Mutations in a minibinder against a universal stress protein

The target was a universal stress protein from Pseudomonadota: MLILLVAVDGSAYSDRALGYAMARVANSREAVELRLLNVQLPLGGVNVKLFISAESQQEYSREQGLEVLAASRERLAQAGIACQHHIGVGDPGQVIADYARSTGCAEVIMGTQGRGALAGAVMGSVAQKVVNLSPVPVVLVK

The starting minibinder was: SLVAVRFANGSILRVDEDGNVSTEPADPDSPKPEVLSVKKTDDEIVVDFLNPNGEPMRLRIIL

Predicted structure:
């Protein structure tokens, strides 16, 4: 069983990364499990903890992450590809690397850029951090 | 460059569209990534390297 982690942020970059992962499933002789990961930033602003419980903050982050993953999960379902998903909260590069480590993923698959792509940038900051921190091979999809 | 990775110690690994890989230390005496192999096809570039900490890593770039 090969576990492939796909980082998804709702951008066209992560959509192409998912397409690559789907091709890996279709062409692999070994059984492949796809895991989708979306990372939500912690709720910002002064004194958010005073107005919203930790449990409610977690529920909000989960709901936002599921919203981001919705199109990707539908695309996999229409292709008949089973997946697991996870919504993490924190710094995206760190969360991706930590999740890859804790779950024993064979590879991390992601776009070279993400939602905040900057004109003229060679590589997105999340992708740069994932290559720096990942305990496993990283696949960057243009 | 297709990809530029800056490591925690400030060193850099760069990969261009032709599969050329270069590395730069943060300072002349600092550790930098060590490239072990580069394979380029029409569809991908695969770089095997040691990070500045000496740990092996594979970066695959889908073109």
């Amino acid at each position: 069983m090969l576990i492939l982690l796909v980082a998804v942020d709702g951008s066209a970059y992560s959509d192409r990364a998912l397409g690559y992962a789907m091709a890996r499933v279709a062409n692999s002789r070994e059984a492949v499990e796809l895991r989708l990961l979306n990372v939500q930033l912690p709720l910002g602003g002064v004194n958010v903890k005073l107005f919203i419980s930790a449990e409610s903050q977690q529920e909000y982050s989960r709901e936002q992450g599921l919203e981001v993953l919705a199109a990707s999960r539908e695309r996999l379902a229409q292709a008949g590809i089973a997946c697991q998903h996870h919504i993490g909260v924190g710094d995206p590069g760190q969360v991706i690397a930590d999740y890859a480590r804790s779950t024993g993923c064979a590879e991390v698959i992601m776009g070279t850029q993400g939602r905040g792509a900057l004109a003229g940038a060679v590589m997105g900051s999340v992708a740069q951090k994932v290559v720096n921190l990942s305990p496993v091979p990283v696949v960057l999809v243009k | 460059s297709l990809v530029a990775v800056r490591f925690a110690n400030g060193s850099i690994l760069r990969v261009d569209e032709d599969g050329n890989v270069s590395t730069e230390p943060a300072d002349p005496d600092s550790p930098k990534p060590e490239v072990l192999s580069v394979k380029k096809t029409d569809d991908e570039i695969v770089v095997d390297f040691l990070n500045p900490n000496g740990e092996p890593m594979r970066l695959r770039i889908i073109l």

Nothing was measured in the lab: all structures were predicted, and each effect was judged by how the modelled interface scored.

Mutating binder Arg58 to Glu was predicted to weaken binding, so the starting design remained the running best. Both residues lay against target Pro137 and made a backbone hydrogen bond with target Val138. Binder Ala4 gained a hydrogen bond to target Gln128, but binder Leu59 came away from target Val138, which may account for the cost.

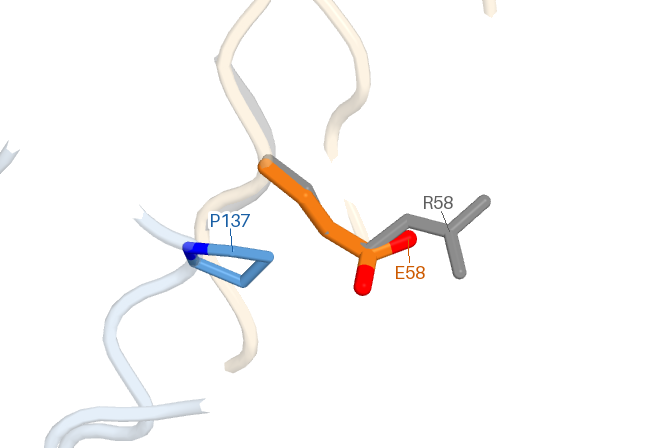
Binder Arg58 to Glu beside target Pro137, with the old side chain in gray, the new one in orange and the target in blue. Dashes in these pictures mark polar contacts in a single prediction; the text counts only contacts that most of the models share.

The design with binder Leu2 changed to Arg scored far below the running best. Leucine, in the binder's first strand, had rested against target Lys142, whereas the mutant could not be placed reliably. Putting a positive charge beside that lysine was plausibly unfavorable.

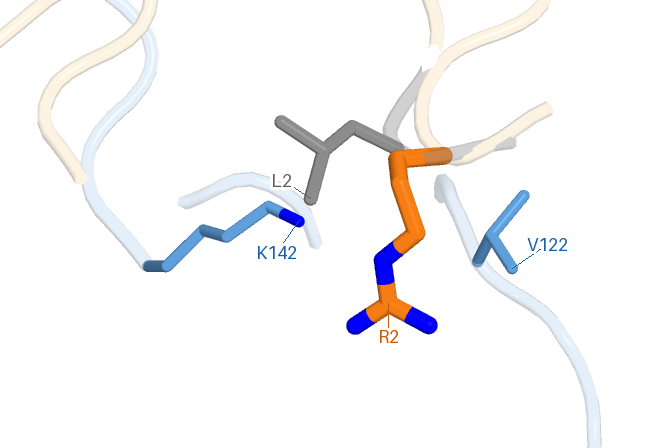
Binder Leu2 to Arg, with target Val122 and Lys142.

Binder Ala8 to Tyr was predicted to boost binding and was carried forward. The loop alanine had only grazed target Asn132, while the tyrosine made a backbone hydrogen bond to it. Binder Ala4 and Arg6 also gained backbone hydrogen bonds, to target Gln128 and Asn132 respectively, suggesting that the whole first strand had settled against the target helix.

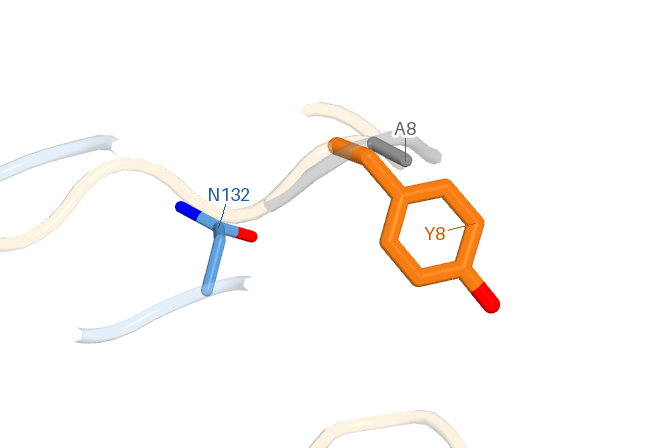
Binder Ala8 to Tyr, beside target Asn132.

With binder Ile61 mutated to Asn, predicted affinity was much lower. The isoleucine, in the sixth strand, had made only slight contact with target Leu140 and Lys142, yet without it the binder had no dependable placement. A nonpolar side chain here may support the strand, a job to which asparagine is poorly suited.

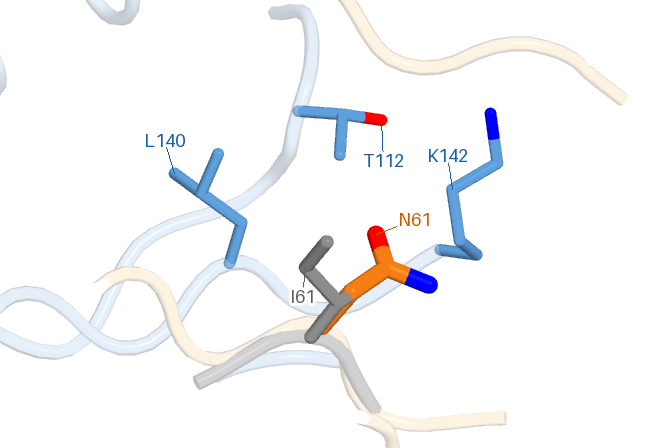
Binder Ile61 to Asn, laid onto the earlier design's pose, with target Thr112, Leu140 and Lys142.

Binder Ile62 to Leu was expected to hurt binding severely. Isoleucine had nestled among target Tyr20, Val139 and Val141 while its backbone paired with target Leu140 and Lys142. The leucine design gave no trustworthy arrangement of the complex. Since the two side chains are isomers, shape probably mattered here as well as hydrophobicity.

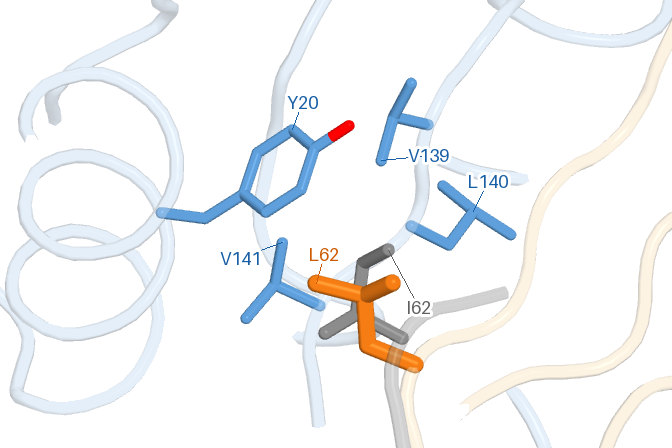
Binder Ile62 to Leu, with target Tyr20, Val139, Leu140 and Val141.

Changing binder Leu59 to Val gave a design that scored above the running best and replaced it. This sixth-strand position kept its contact with target Leu140 and traded target Val138 for Val131. Binder Arg60 gained a salt bridge with target Glu107, although binder Ile62 lost its backbone bond to target Lys142. Valine is compact and favors strands, so it may have seated this strand more comfortably.

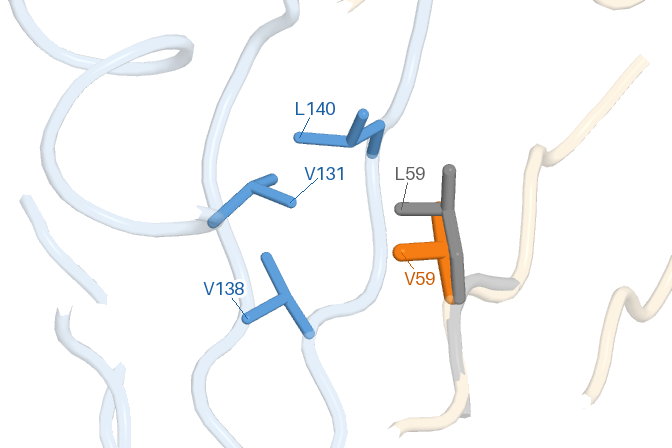
Binder Leu59 to Val, with target Val131, Val138 and Leu140.

The design carrying binder Tyr8 to His was predicted to bind far worse. In the running best, the tyrosine lay against target Asn132 and Leu133, and histidine kept only the backbone hydrogen bond to Asn132. Binder Leu2 also lost its hydrogen bond to target Lys142, and binder Arg60 its salt bridge, so the cost may have been spread across the interface.

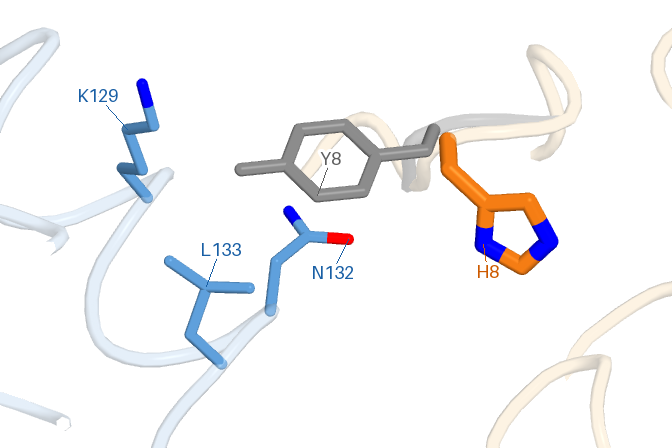
Binder Tyr8 to His, with target Lys129, Asn132 and Leu133.

Binder Leu2 to Gln lowered predicted affinity. Leucine had both leaned on target Lys142 and made a backbone hydrogen bond to it, while glutamine merely brushed target Val122 and Lys142. Together with the arginine result, this suggested a preference for a nonpolar side chain against the hydrocarbon part of the lysine.

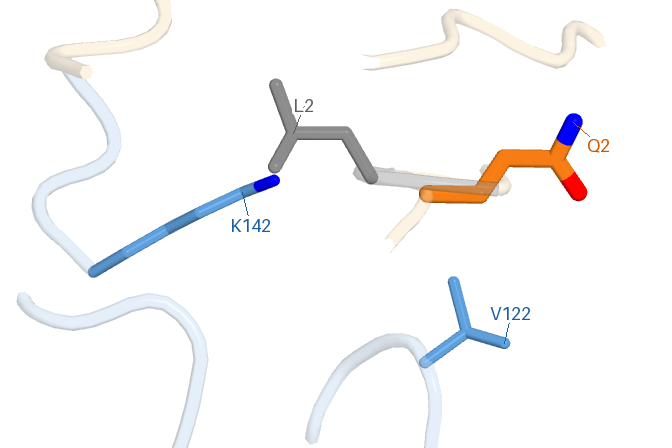
Binder Leu2 to Gln, near target Val122 and Lys142.

Mutating binder Asn51 to Arg was expected to help, and this design became the running best. The asparagine, in the fifth strand, had made no consistent contact with the target. Arginine lay against target Asn132 and hydrogen bonded to the backbone of target Val131, Asn132 and Ser134. These sit at the end of a helix, where free carbonyl groups generally suit a long, positive hydrogen bond donor. Binder Val5 also gained contact with target Gln128, and binder Phe7 with target Val131 and Asn132, while binder Ala4 lost its bond to Gln128.

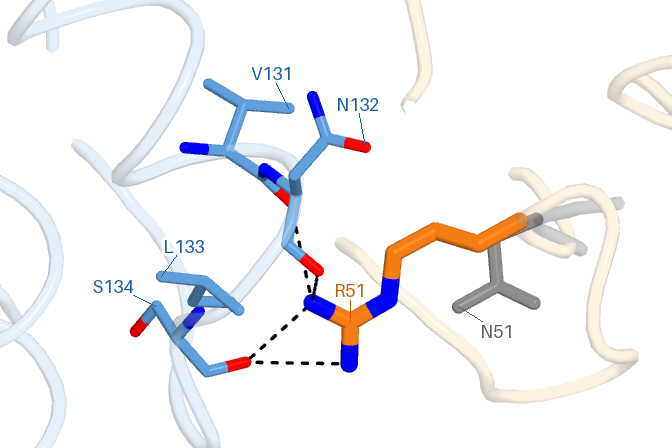
Binder Asn51 to Arg, with target Val131, Asn132, Leu133 and Ser134.

Binder Phe49 to Ile scored about level with the running best and was not kept. The phenylalanine, also in the fifth strand, had only skimmed target Val131, and isoleucine made no lasting contact. There was apparently little to lose.

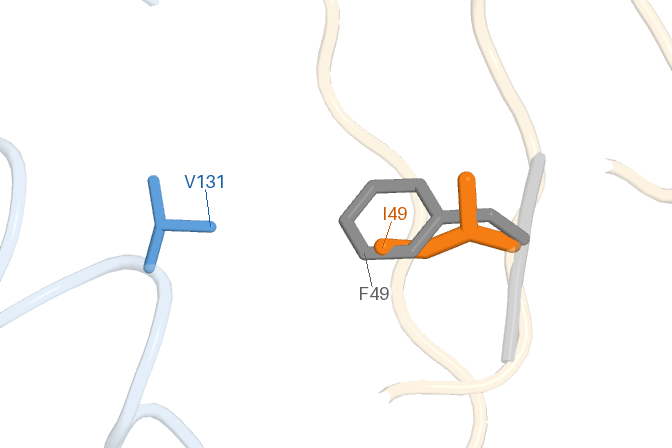
Binder Phe49 to Ile, near target Val131.

Predicted affinity was essentially unchanged by binder Ile61 to Val, so isoleucine stayed. Both side chains just reached target Leu140, and binder Arg60 no longer sat close to the like charge of target Arg24. Unlike asparagine, valine preserves a branched, nonpolar side chain, which may be why it was tolerated.

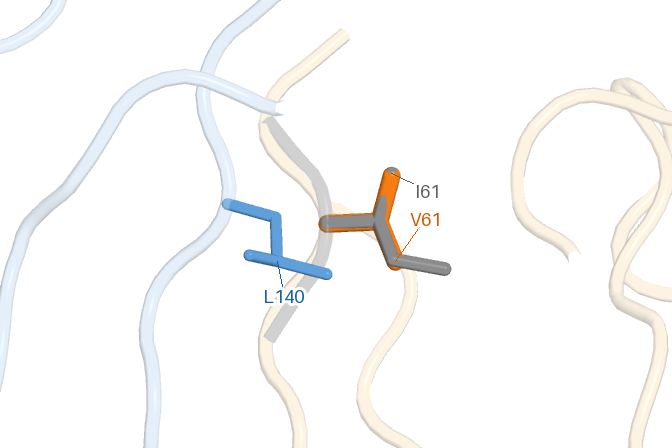
Binder Ile61 to Val, beside target Leu140.

With binder Arg60 changed to Phe, the design was predicted to bind about as well, and the running best stood. Phenylalanine kept the backbone bonds to target Val138 and Leu140 and the contact with target Val139. It gave up the salt bridge to target Glu107, but added contact with target Pro137 and removed a positive charge near target Arg24. These changes may have cancelled out.

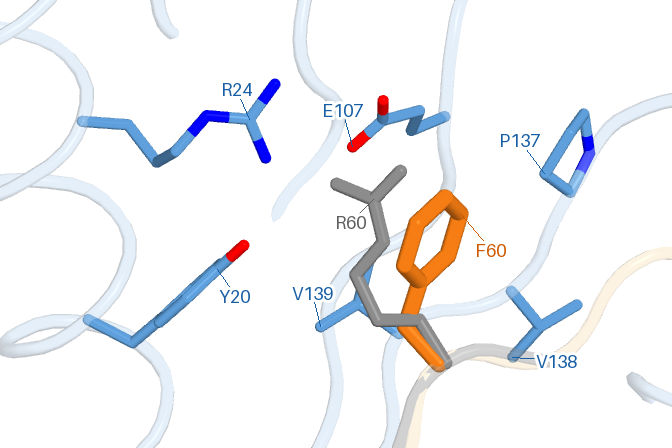
Binder Arg60 to Phe, with target Tyr20, Arg24, Glu107, Pro137, Val138 and Val139.

Binder Phe7 to Tyr was predicted to diminish binding sharply. The first-strand ring still met target Asn132 but left target Val131, perhaps because the added hydroxyl fitted poorly in a nonpolar spot. Binder Leu2 and Tyr8 lost their hydrogen bonds to the target, and binder Val5 its contact with target Gln128. A new contact between binder Met57 and target Val136 evidently did not compensate.

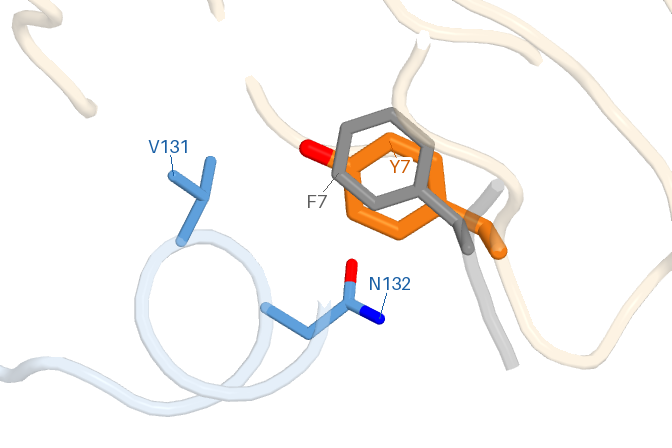
Binder Phe7 to Tyr, with target Val131 and Asn132.

Binder Met57 to Gln was expected neither to help nor to hurt, and was not adopted. Methionine, in the sixth strand, had rested on target Ser134 and Val138. Glutamine instead hydrogen bonded to the backbone of target Val131 and Ser134, while binder Phe7 lost contact with Val131. Polar bonds seemed able to stand in for packing at this helix end.

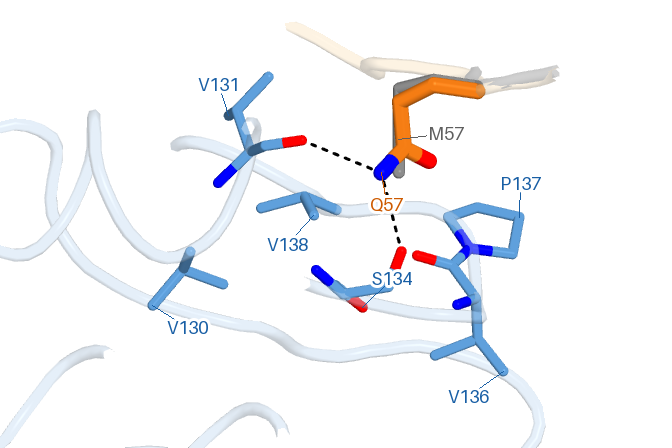
Binder Met57 to Gln, with target Val130, Val131, Ser134, Val136, Pro137 and Val138.

The design with binder Tyr8 mutated to Lys scored about the same as the running best, which kept its tyrosine. Lysine retained the backbone hydrogen bond to target Asn132 without the packing against target Asn132 and Leu133. Histidine had lost that packing too, so the local contacts did not explain why it had fared so much worse.

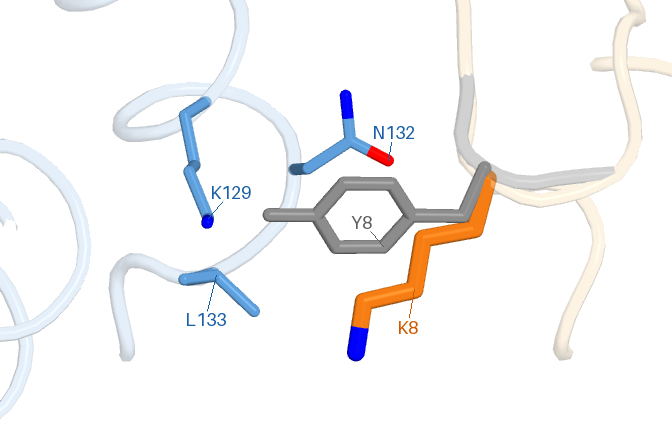
Binder Tyr8 to Lys, with target Lys129, Asn132 and Leu133.

Predicted affinity was lower with binder Val59 changed to Trp. Tryptophan still touched target Val131 but lost target Leu140. Binder Phe7 also came off target Val131 and Asn132, and binder Arg51 no longer lay against Asn132. The bulky ring probably crowded its neighbors, consistent with valine having scored above the larger leucine.

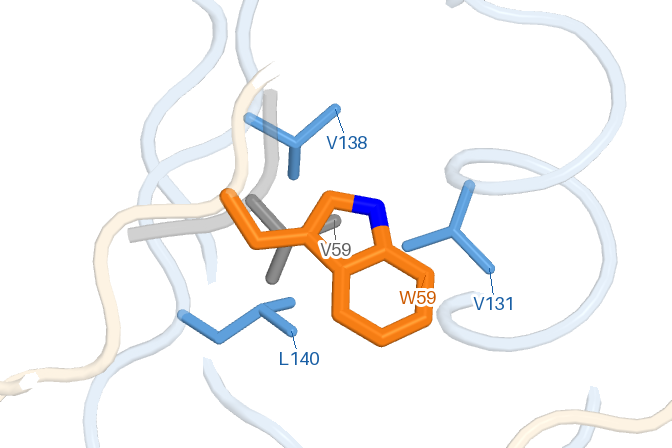
Binder Val59 to Trp, with target Val131, Val138 and Leu140.

Binder Ile61 to Arg scored far below the running best. The light contact with target Leu140 disappeared and the binder shifted on the target, with binder Leu2 losing its hold on target Lys142 and binder Val3 leaving target Met123. Alongside the asparagine and valine results, this suggested that a compact nonpolar residue here helps position the rest of the interface.

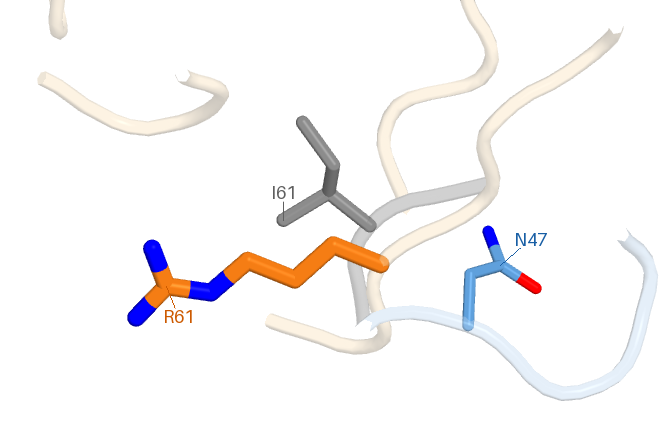
Binder Ile61 to Arg, with the old binder laid onto the new pose and target Asn47 drawn.

Changing binder Ile62 to Phe made little difference to predicted binding, and isoleucine was retained. The ring kept contact with target Tyr20 and Val141 but not Val139, and the backbone bonded to target Lys142 as well as Leu140. Binder Val5 lost contact with target Gln128, and binder Arg60 lost its salt bridge. The contacts did not reveal why phenylalanine was tolerated when leucine, in an earlier design, was not.

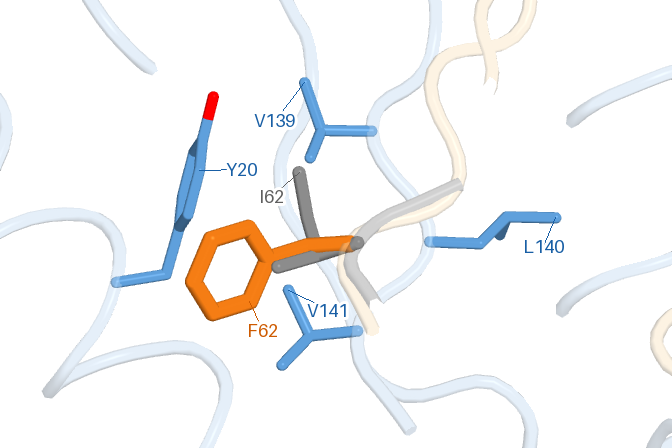
Binder Ile62 to Phe, with target Tyr20, Val139, Leu140 and Val141.

Binder Phe7 to Asn was expected to hurt binding greatly. Where the ring had covered target Val131 and Asn132, asparagine scarcely reached Asn132. Binder Val5 and Arg6 lost their interactions with target Gln128, and binder Leu2 its hydrogen bond to target Lys142. As with tyrosine, a more polar residue appeared to loosen the first strand.

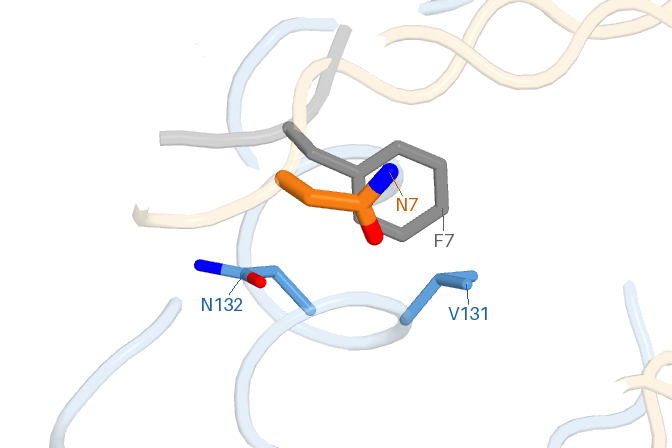
Binder Phe7 to Asn, with target Val131 and Asn132.

The best design overall combined binder Ala8 to Tyr, Leu59 to Val and Asn51 to Arg. It had a confidently modelled interface and was predicted to bind far better than the starting design. Its sequence was: SLVAVRFYNGSILRVDEDGNVSTEPADPDSPKPEVLSVKKTDDEIVVDFLRPNGEPMRVRIIL

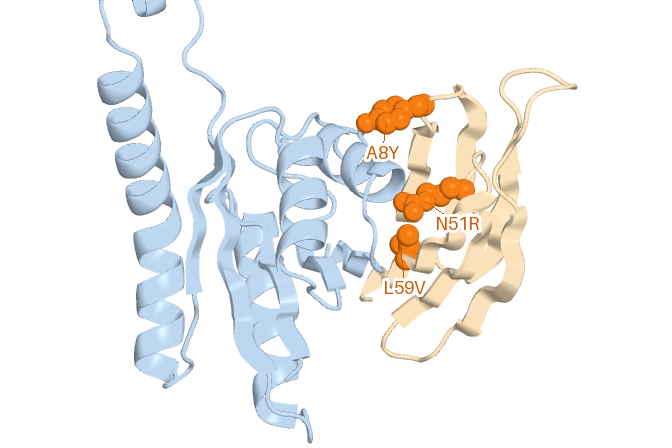
The final complex, with the target in pale blue, the binder in pale orange and the side chains that differ from the start as orange spheres.

The predictions favored a binder that held two features of this target. Along the target's last strand, binder Arg58, Arg60 and Ile62 paired backbone to backbone with target Val138 and Leu140. Binder position 59 did best with a small, branched valine against target Val131 and Leu140. Position 61 of the binder called for isoleucine or valine despite its slight contact, and position 62 took isoleucine or phenylalanine against target Tyr20 and Val141.

At the target helix, the predictions favored phenylalanine at binder position 7 against target Val131, tyrosine or lysine at binder position 8 beside target Asn132, and arginine at binder position 51 to bond with the helix end. Nonpolar first-strand residues completed the interface, with binder Leu2 on target Lys142 and the unmutated binder Val3 and Val5 on target Met123. Binder positions 49, 57 and 60 each tolerated the one alternative tried. The changes the predictions advised against in the binder were polar or charged side chains at positions 2 and 61, added polarity at 7, histidine at 8, glutamate at 58, tryptophan at 59 and leucine at 62.